The target is TusB, a sulfur transfer complex subunit from Pasteurellaceae: MLYTFSQAVYDKNELNRYFQYMNEDDAVVLWQDGVLLAIKETDLLAESKAPIYVLDTDVQARGLVDLINDNWLISSDDLTELTNEVTPQFAL

The starting binder is a nanobody: QVQLVESGGGLVQAGGSLRLSCAASGSISRIYVMGWYRQAPGKQREVVATSWTERVTNYADSVKGRFTISRDNDKNTVDLQMNNLKPEDTADYYCRARIELRSGEEYVYWGQGTQVTVSS

This is the structural model for those sequences.
Amino acid sequence: MLYTFSQAVYDKNELNRYFQYMNEDDAVVLWQDGVLLAIKETDLLAESKAPIYVLDTDVQARGLVDLINDNWLISSDDLTELTNEVTPQFAL
Amino acid sequence: QVQLVESGGGLVQAGGSLRLSCAASGSISRIYVMGWYRQAPGKQREVVATSWTERVTNYADSVKGRFTISRDNDKNTVDLQMNNLKPEDTADYYCRARIELRSGEEYVYWGQGTQVTVSS
Repeated sequence: MLYTFSQAVYDKNELNRYFQYMNEDDAVVLWQDGVLLAIKETDLLAESKAPIYVLDTDVQARGLVDLINDNWLISSDDLTELTNEVTPQFAL
Repeated sequence: QVQLVESGGGLVQAGGSLRLSCAASGSISRIYVMGWYRQAPGKQREVVATSWTERVTNYADSVKGRFTISRDNDKNTVDLQMNNLKPEDTADYYCRARIELRSGEEYVYWGQGTQVTVSS
């Protein structure tokens, strides 16, 4: 399953529950304001079983390039490929 | 009905390079995520690098910039180019893939592993 997070703030219990259900065959995309989770939720993301991806243009637009793990950055083209290969999608 | 076979492990001096290869064979309809894991003696198995597509990849922080995963969907292979190897890279390296069979069923498969030893 592809989990896409577009908001800077989520209910903490709900967020913990999503990450608890994830496994190595899932993937996480942080985009739009969701890129802020990469700095607000560092412990949760560090423990994630699913790989974490963060859209580079949304990071750049918010001046966050120096604060975000460079390993996680993907382009818009990469995001398009990921959405075609990982199914189903769960937009949050 | 699916087999993952790793190759390319061995003994190498620190600063050296190795290329691991994993080939998937059998009754395969589609391969989803494919990648490399490693397990050092007395440690938990950890992700090294994964590939969702030929472009969308993920790396452990400890190997970023030194290791490159590459995937060939025509050959059903995933390779790991390991450069600037360090003694802490010493481990058994395992290929893993989520594979849809021609029957339509999906399973996770593991290879048997290949040993990498980096001497100082």

Residues are numbered sequentially along each chain, without an antibody numbering scheme. The site is an acidic surface, with target Glu24, Asp25 and Asp26 in a loop and Asp78, Glu81 and Glu85 on a helical stretch. Alongside them, target Ala27, Pro51, Tyr53, Leu82 and Val86 offer a less polar patch. All structures and binding outcomes here are computed, not measured. Each candidate is built on and compared with the best design so far, the incumbent.

Adding Val33→Ile and Arg96→Asp to the starting binder should make binding much weaker. Val33, in CDR1, only grazes target Asp25, while Arg96, in CDR3, forms salt bridges with target Glu24 and Asp25. The candidate has no reliable pose, plausibly because an acid now faces acids.

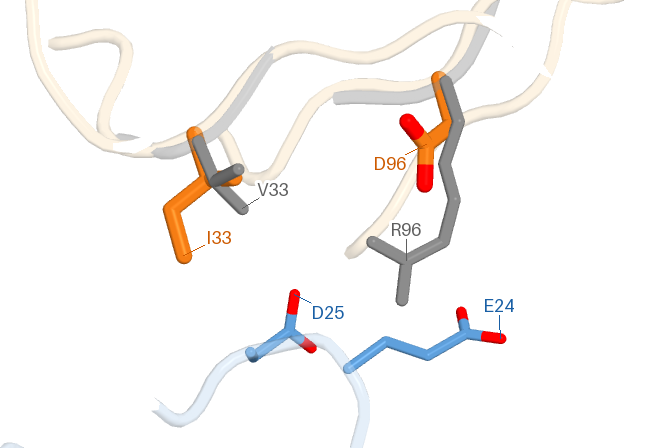
Val33→Ile and Arg96→Asp overlaid on the incumbent's pose near target Glu24 and Asp25, with old side chains gray, new ones orange and target residues blue. Dashes in these pictures mark polar contacts in a single prediction; some don't hold up in repeat predictions, and the text doesn't count them.

The Thr57→Asn, Arg96→Met variant probably binds far worse. Thr57, in CDR2, has little contact with target Tyr53. Methionine keeps much of arginine's length but cannot form its salt bridges, which may explain why no convincing complex emerges.

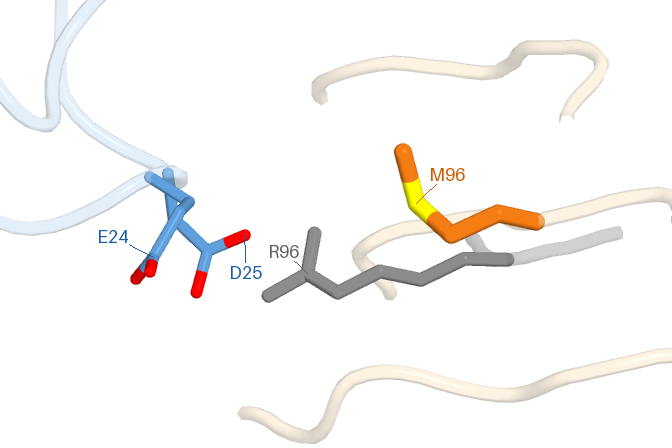
Arg96→Met near target Glu24 and Asp25.

For Arg30→His with Arg96→Asn, predicted binding moves sharply downward. Arg30, in CDR1, pairs with target Glu85, so these shorter, largely neutral replacements remove positive charge from both acidic regions. The pose is uncertain, and the starting design remains the incumbent.

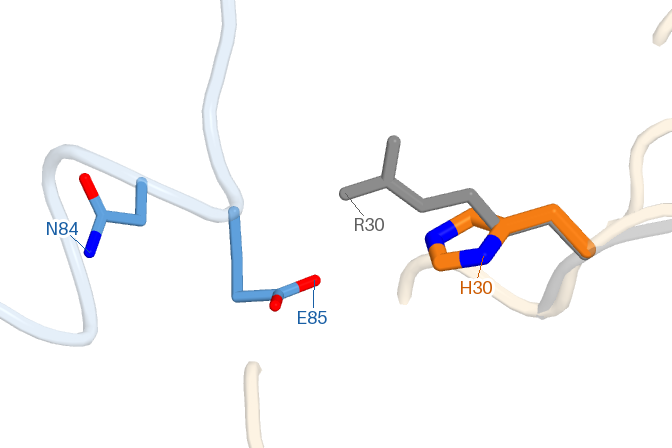
Arg30→His overlaid on the incumbent's pose near target Asn84 and Glu85.

With Tyr32→Arg and Trp52→Tyr in place, the binder is predicted to hold more tightly. In CDR1, Tyr32 only brushes target Glu85, whereas Arg32 lies against it and hydrogen-bonds to the backbone of target Asn84. In CDR2, Trp52 spreads over the less polar patch. Tyr52 gives up target Tyr53 and Leu82, keeps Asp25, Ala27 and Val86, and adds Pro51, along with hydrogen bonds to the backbone of Glu24 and Asp26. A ring with a hydroxyl seems well suited to this border between polar and nonpolar surface. Either edit could supply the gain, and both carry forward.

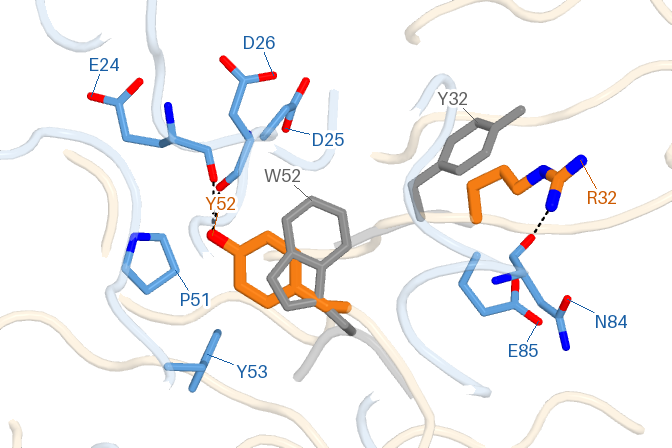
Tyr32→Arg and Trp52→Tyr among target Glu24, Asp25, Asp26, Pro51, Asn84 and Glu85.

Introducing Tyr52→Val and Thr57→Arg should weaken binding. Valine lacks the ring and hydroxyl, so it loses Tyr52's hydrogen bonds and hardly reaches the patch. Arg57 also loses the backbone hydrogen bond that the incumbent's Thr57 makes to target Tyr53. Extra positive charge does not appear to make up for these losses.

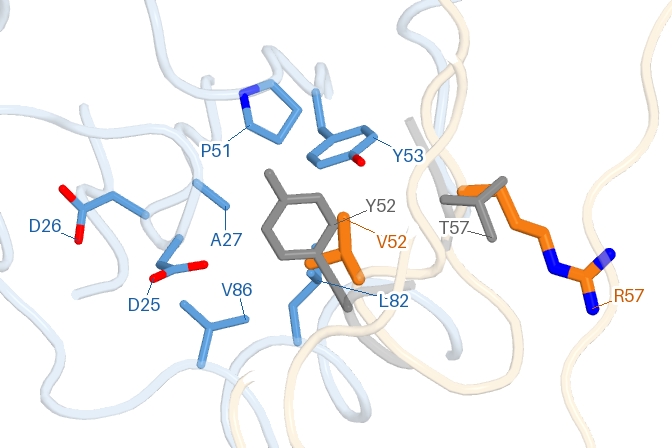
Tyr52→Val and Thr57→Arg near target Asp26, Ala27, Pro51 and Tyr53.

The Val33→Lys, Asn58→Glu variant is expected to bind much worse. Val33 sits at the fringe of target Asp25 and Val86, and Asn58, in CDR2, rests on target Pro51. Placing charges beside these nonpolar residues may be costly, but without a dependable pose the cause stays open.

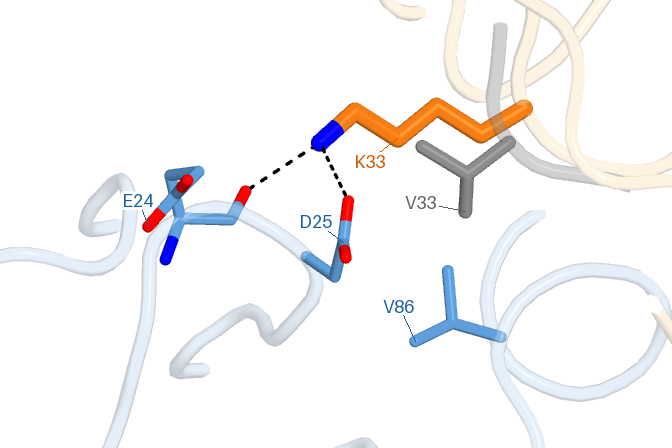
Val33→Lys near target Glu24, Asp25 and Val86.

For Glu54→Trp with Val56→Ile, both in CDR2, the predicted direction is steeply downward. Trp54 skims target Glu81 just as Glu54 does, and Ile56 keeps valine's packing against target Tyr53, Asp78 and Leu82. The contacts do not explain this loss.

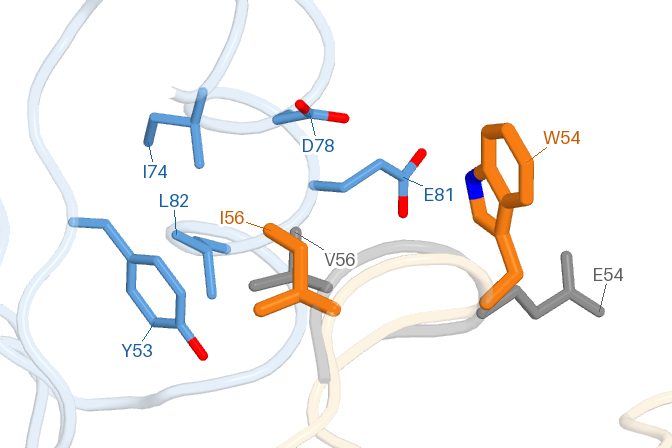
Glu54→Trp and Val56→Ile near target Tyr53, Asp78, Glu81 and Leu82.

Once Tyr52→Asn and Thr53→Val are made, modelled binding is far looser, with no settled pose. The binder's Thr53 hydrogen-bonds to target Glu81 while nestling against Leu82 and Glu85. Valine has a similar shape but no hydroxyl, and Asn52 has no ring to cover the patch. Either loss could matter.

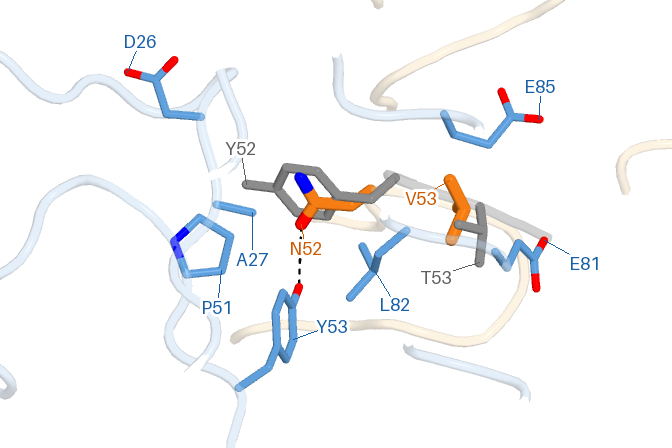
Tyr52→Asn and Thr53→Val near target Asp26, Ala27, Glu81, Leu82 and Glu85.

Adding Val33→Leu and Thr57→Val should make binding tighter. The longer Leu33 packs against target Asp25, which valine only grazes. Val57 retains the backbone hydrogen bond to target Tyr53, which needs no side-chain hydroxyl. In the binder's framework, Tyr37 gains a hydrogen bond to target Glu24 as Val47 loses contact with it. A closer fit to the acidic loop may explain the gain, though neither edit is tested alone. This candidate becomes the incumbent.

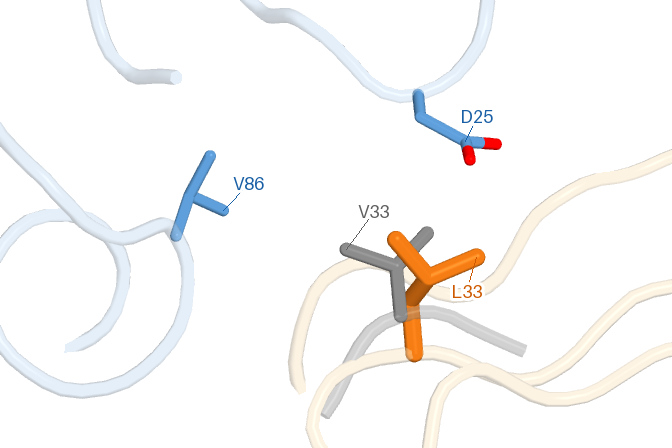
Val33→Leu near target Asp25 and Val86.

The Arg32→Met, Thr53→Met variant probably binds much worse, and it cannot be placed with confidence. Methionine can replace neither Arg32's hydrogen bond to the backbone of target Asn84 nor Thr53's to target Glu81. This suggests that nonpolar bulk is a poor substitute for donors here.

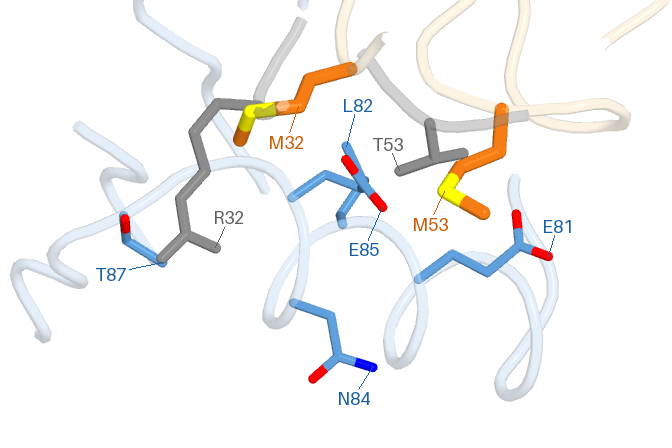
Arg32→Met and Thr53→Met near target Glu81, Leu82, Asn84 and Glu85.

With Arg55→Gly and Val56→Met, predicted binding falls a long way. Arg55, in CDR2, forms salt bridges with target Asp78 and Glu81 and a hydrogen bond to Ser75. Glycine offers none of this and may loosen the loop, while methionine could crowd the space valine fills. No trustworthy pose results.

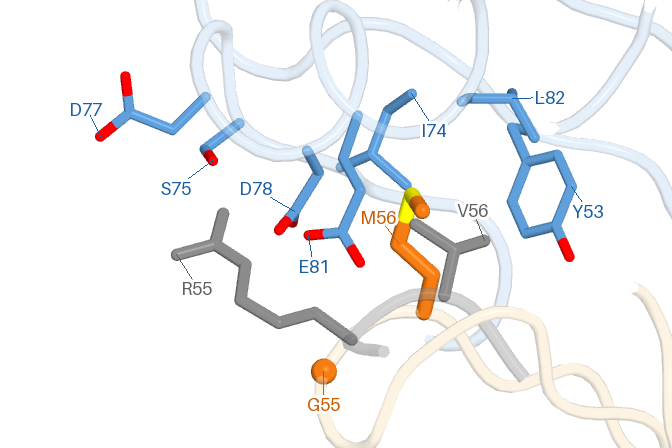
Arg55→Gly and Val56→Met near target Tyr53, Ser75, Asp78, Glu81 and Leu82.

When the binder carries Thr53→Lys and Val56→His, it is expected to bind far more loosely, again without a clear pose. Lysine might seem a natural partner for target Glu81, but it is much longer than threonine. Histidine brings a polar ring to valine's place against target Tyr53 and Leu82. Both positions may favor compact side chains.

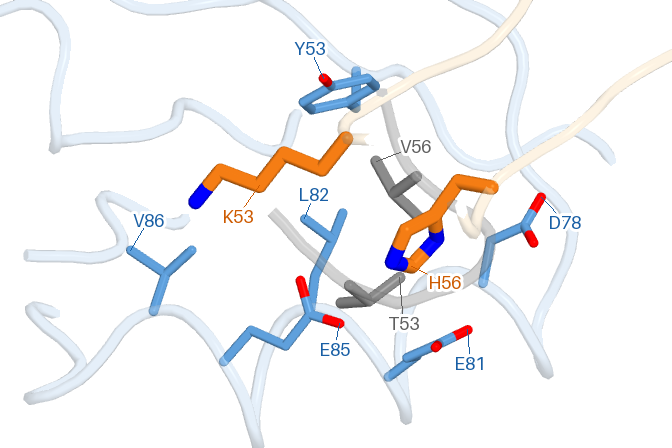
Thr53→Lys and Val56→His near target Tyr53, Asp78, Glu81 and Leu82.

Making Tyr52→Trp and Val56→Ile should weaken binding. Trp52 regains target Tyr53 and Leu82 but loses Pro51 and the hydrogen bond to the Glu24 backbone. Ile56 adds packing on target Glu81, while the binder's Leu33 slips off target Asp25. The result is consistent with a preference for tyrosine at 52, although isoleucine may share the cost.

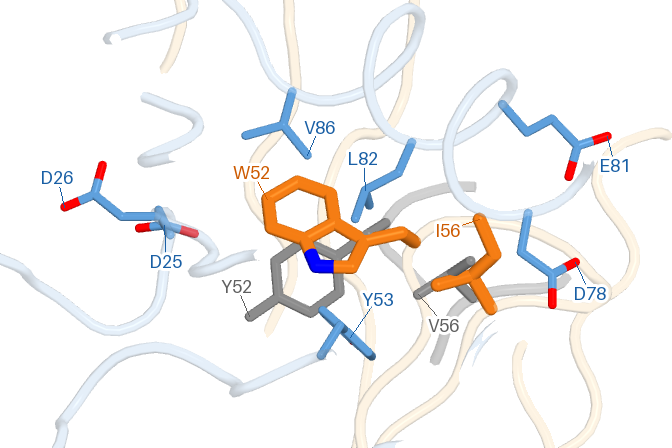
Tyr52→Trp and Val56→Ile near target Asp25, Tyr53, Asp78, Glu81 and Leu82.

The Glu54→His, Asn58→Phe variant probably binds far worse. Position 54 stays on the edge of target Glu81, and Phe58 rests on target Pro51 as asparagine does. The binder's Tyr52 trades packing on target Asp25 for a hydrogen bond to the Asp26 backbone. Such small shifts leave the large drop unexplained.

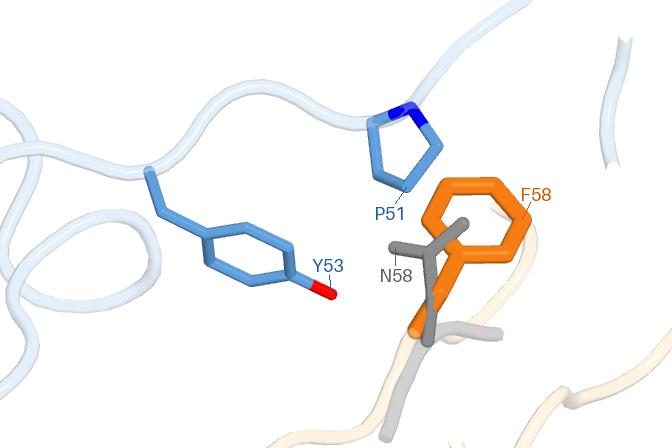
Asn58→Phe near target Pro51 and Tyr53.

For Leu33→Trp with Arg96→Gly, the computed direction is strongly downward, and the pose is unresolved. Both original side chains meet target Asp25, leucine by packing and arginine by a salt bridge. Tryptophan may be too bulky, and glycine removes the charge, as does every replacement tried at 96.

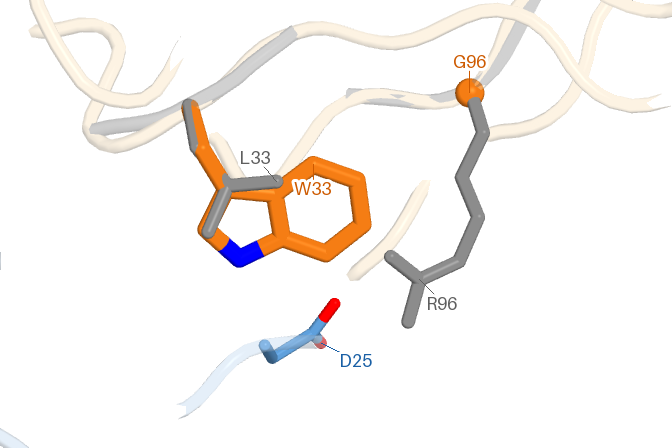
Leu33→Trp and Arg96→Gly overlaid on the incumbent's pose near target Asp25.

With Val57→Thr and Asn58→Gln in place, the binder is predicted to bind much more loosely. Gln58 keeps target Pro51, reaches Tyr53 and hydrogen-bonds to the backbone of Ile52, but position 57 loses its backbone bond to target Tyr53. The binder's Tyr52 gains contacts, while Arg30, Leu33 and Tyr37 lose theirs with target Asn84, Asp25 and Glu24, respectively. Threonine at 57 makes that backbone bond in an earlier incumbent, so the longer glutamine may be shifting the fit.

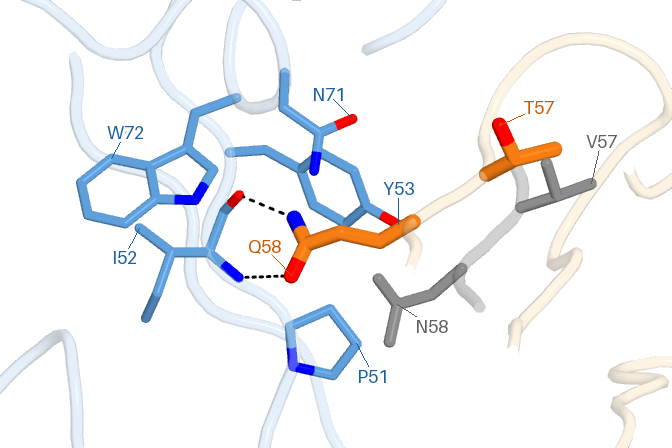
Val57→Thr and Asn58→Gln near target Pro51, Ile52 and Tyr53.

The best design carries Tyr32→Arg, Val33→Leu, Trp52→Tyr and Thr57→Val. It is predicted to bind far better than the start, with moderate confidence in its interface.

Its sequence is: QVQLVESGGGLVQAGGSLRLSCAASGSISRIRLMGWYRQAPGKQREVVATSYTERVVNYADSVKGRFTISRDNDKNTVDLQMNNLKPEDTADYYCRARIELRSGEEYVYWGQGTQVTVSS

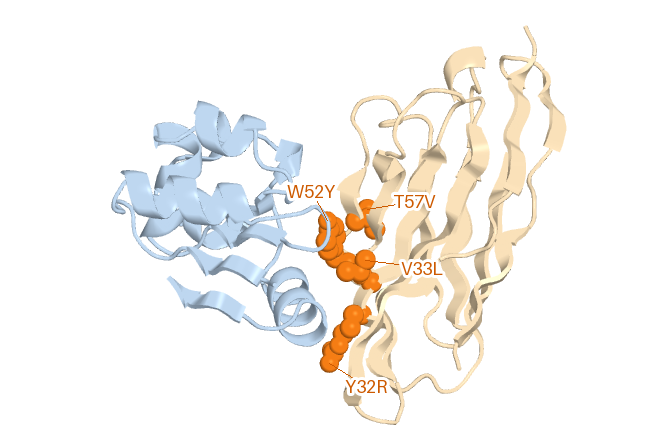
The final complex, with the target pale blue, the binder pale orange and side chains that differ from the start as orange spheres.

Because every candidate pairs its edits, preferences at single positions remain inferences. The predictions favor arginines facing the target's acids: binder Arg96 and Arg98 at Asp25, Arg55 at Asp78 and Glu81, and Arg30 at Glu85, with Arg32 donating to the Asn84 backbone. At the acidic loop, they favor a medium-sized nonpolar Leu33 against target Asp25, with Tyr37 bonding to target Glu24.

CDR2 carries most of the packing. Here the predictions favor a ring with a hydroxyl at 52, a small hydroxyl-bearing Thr53 against target Glu81, and a compact Val56 against target Tyr53 and Leu82. Val57 maintains the backbone bond to target Tyr53, and a short, neutral Asn58 rests on target Pro51. They disfavor removing Arg96 or Arg55, losing the ring at 52, enlarging binder positions 53, 56 or 58, and putting an aromatic ring in place of Glu54. Even on this acidic target, added positive charge appears useful only where the side chain fits.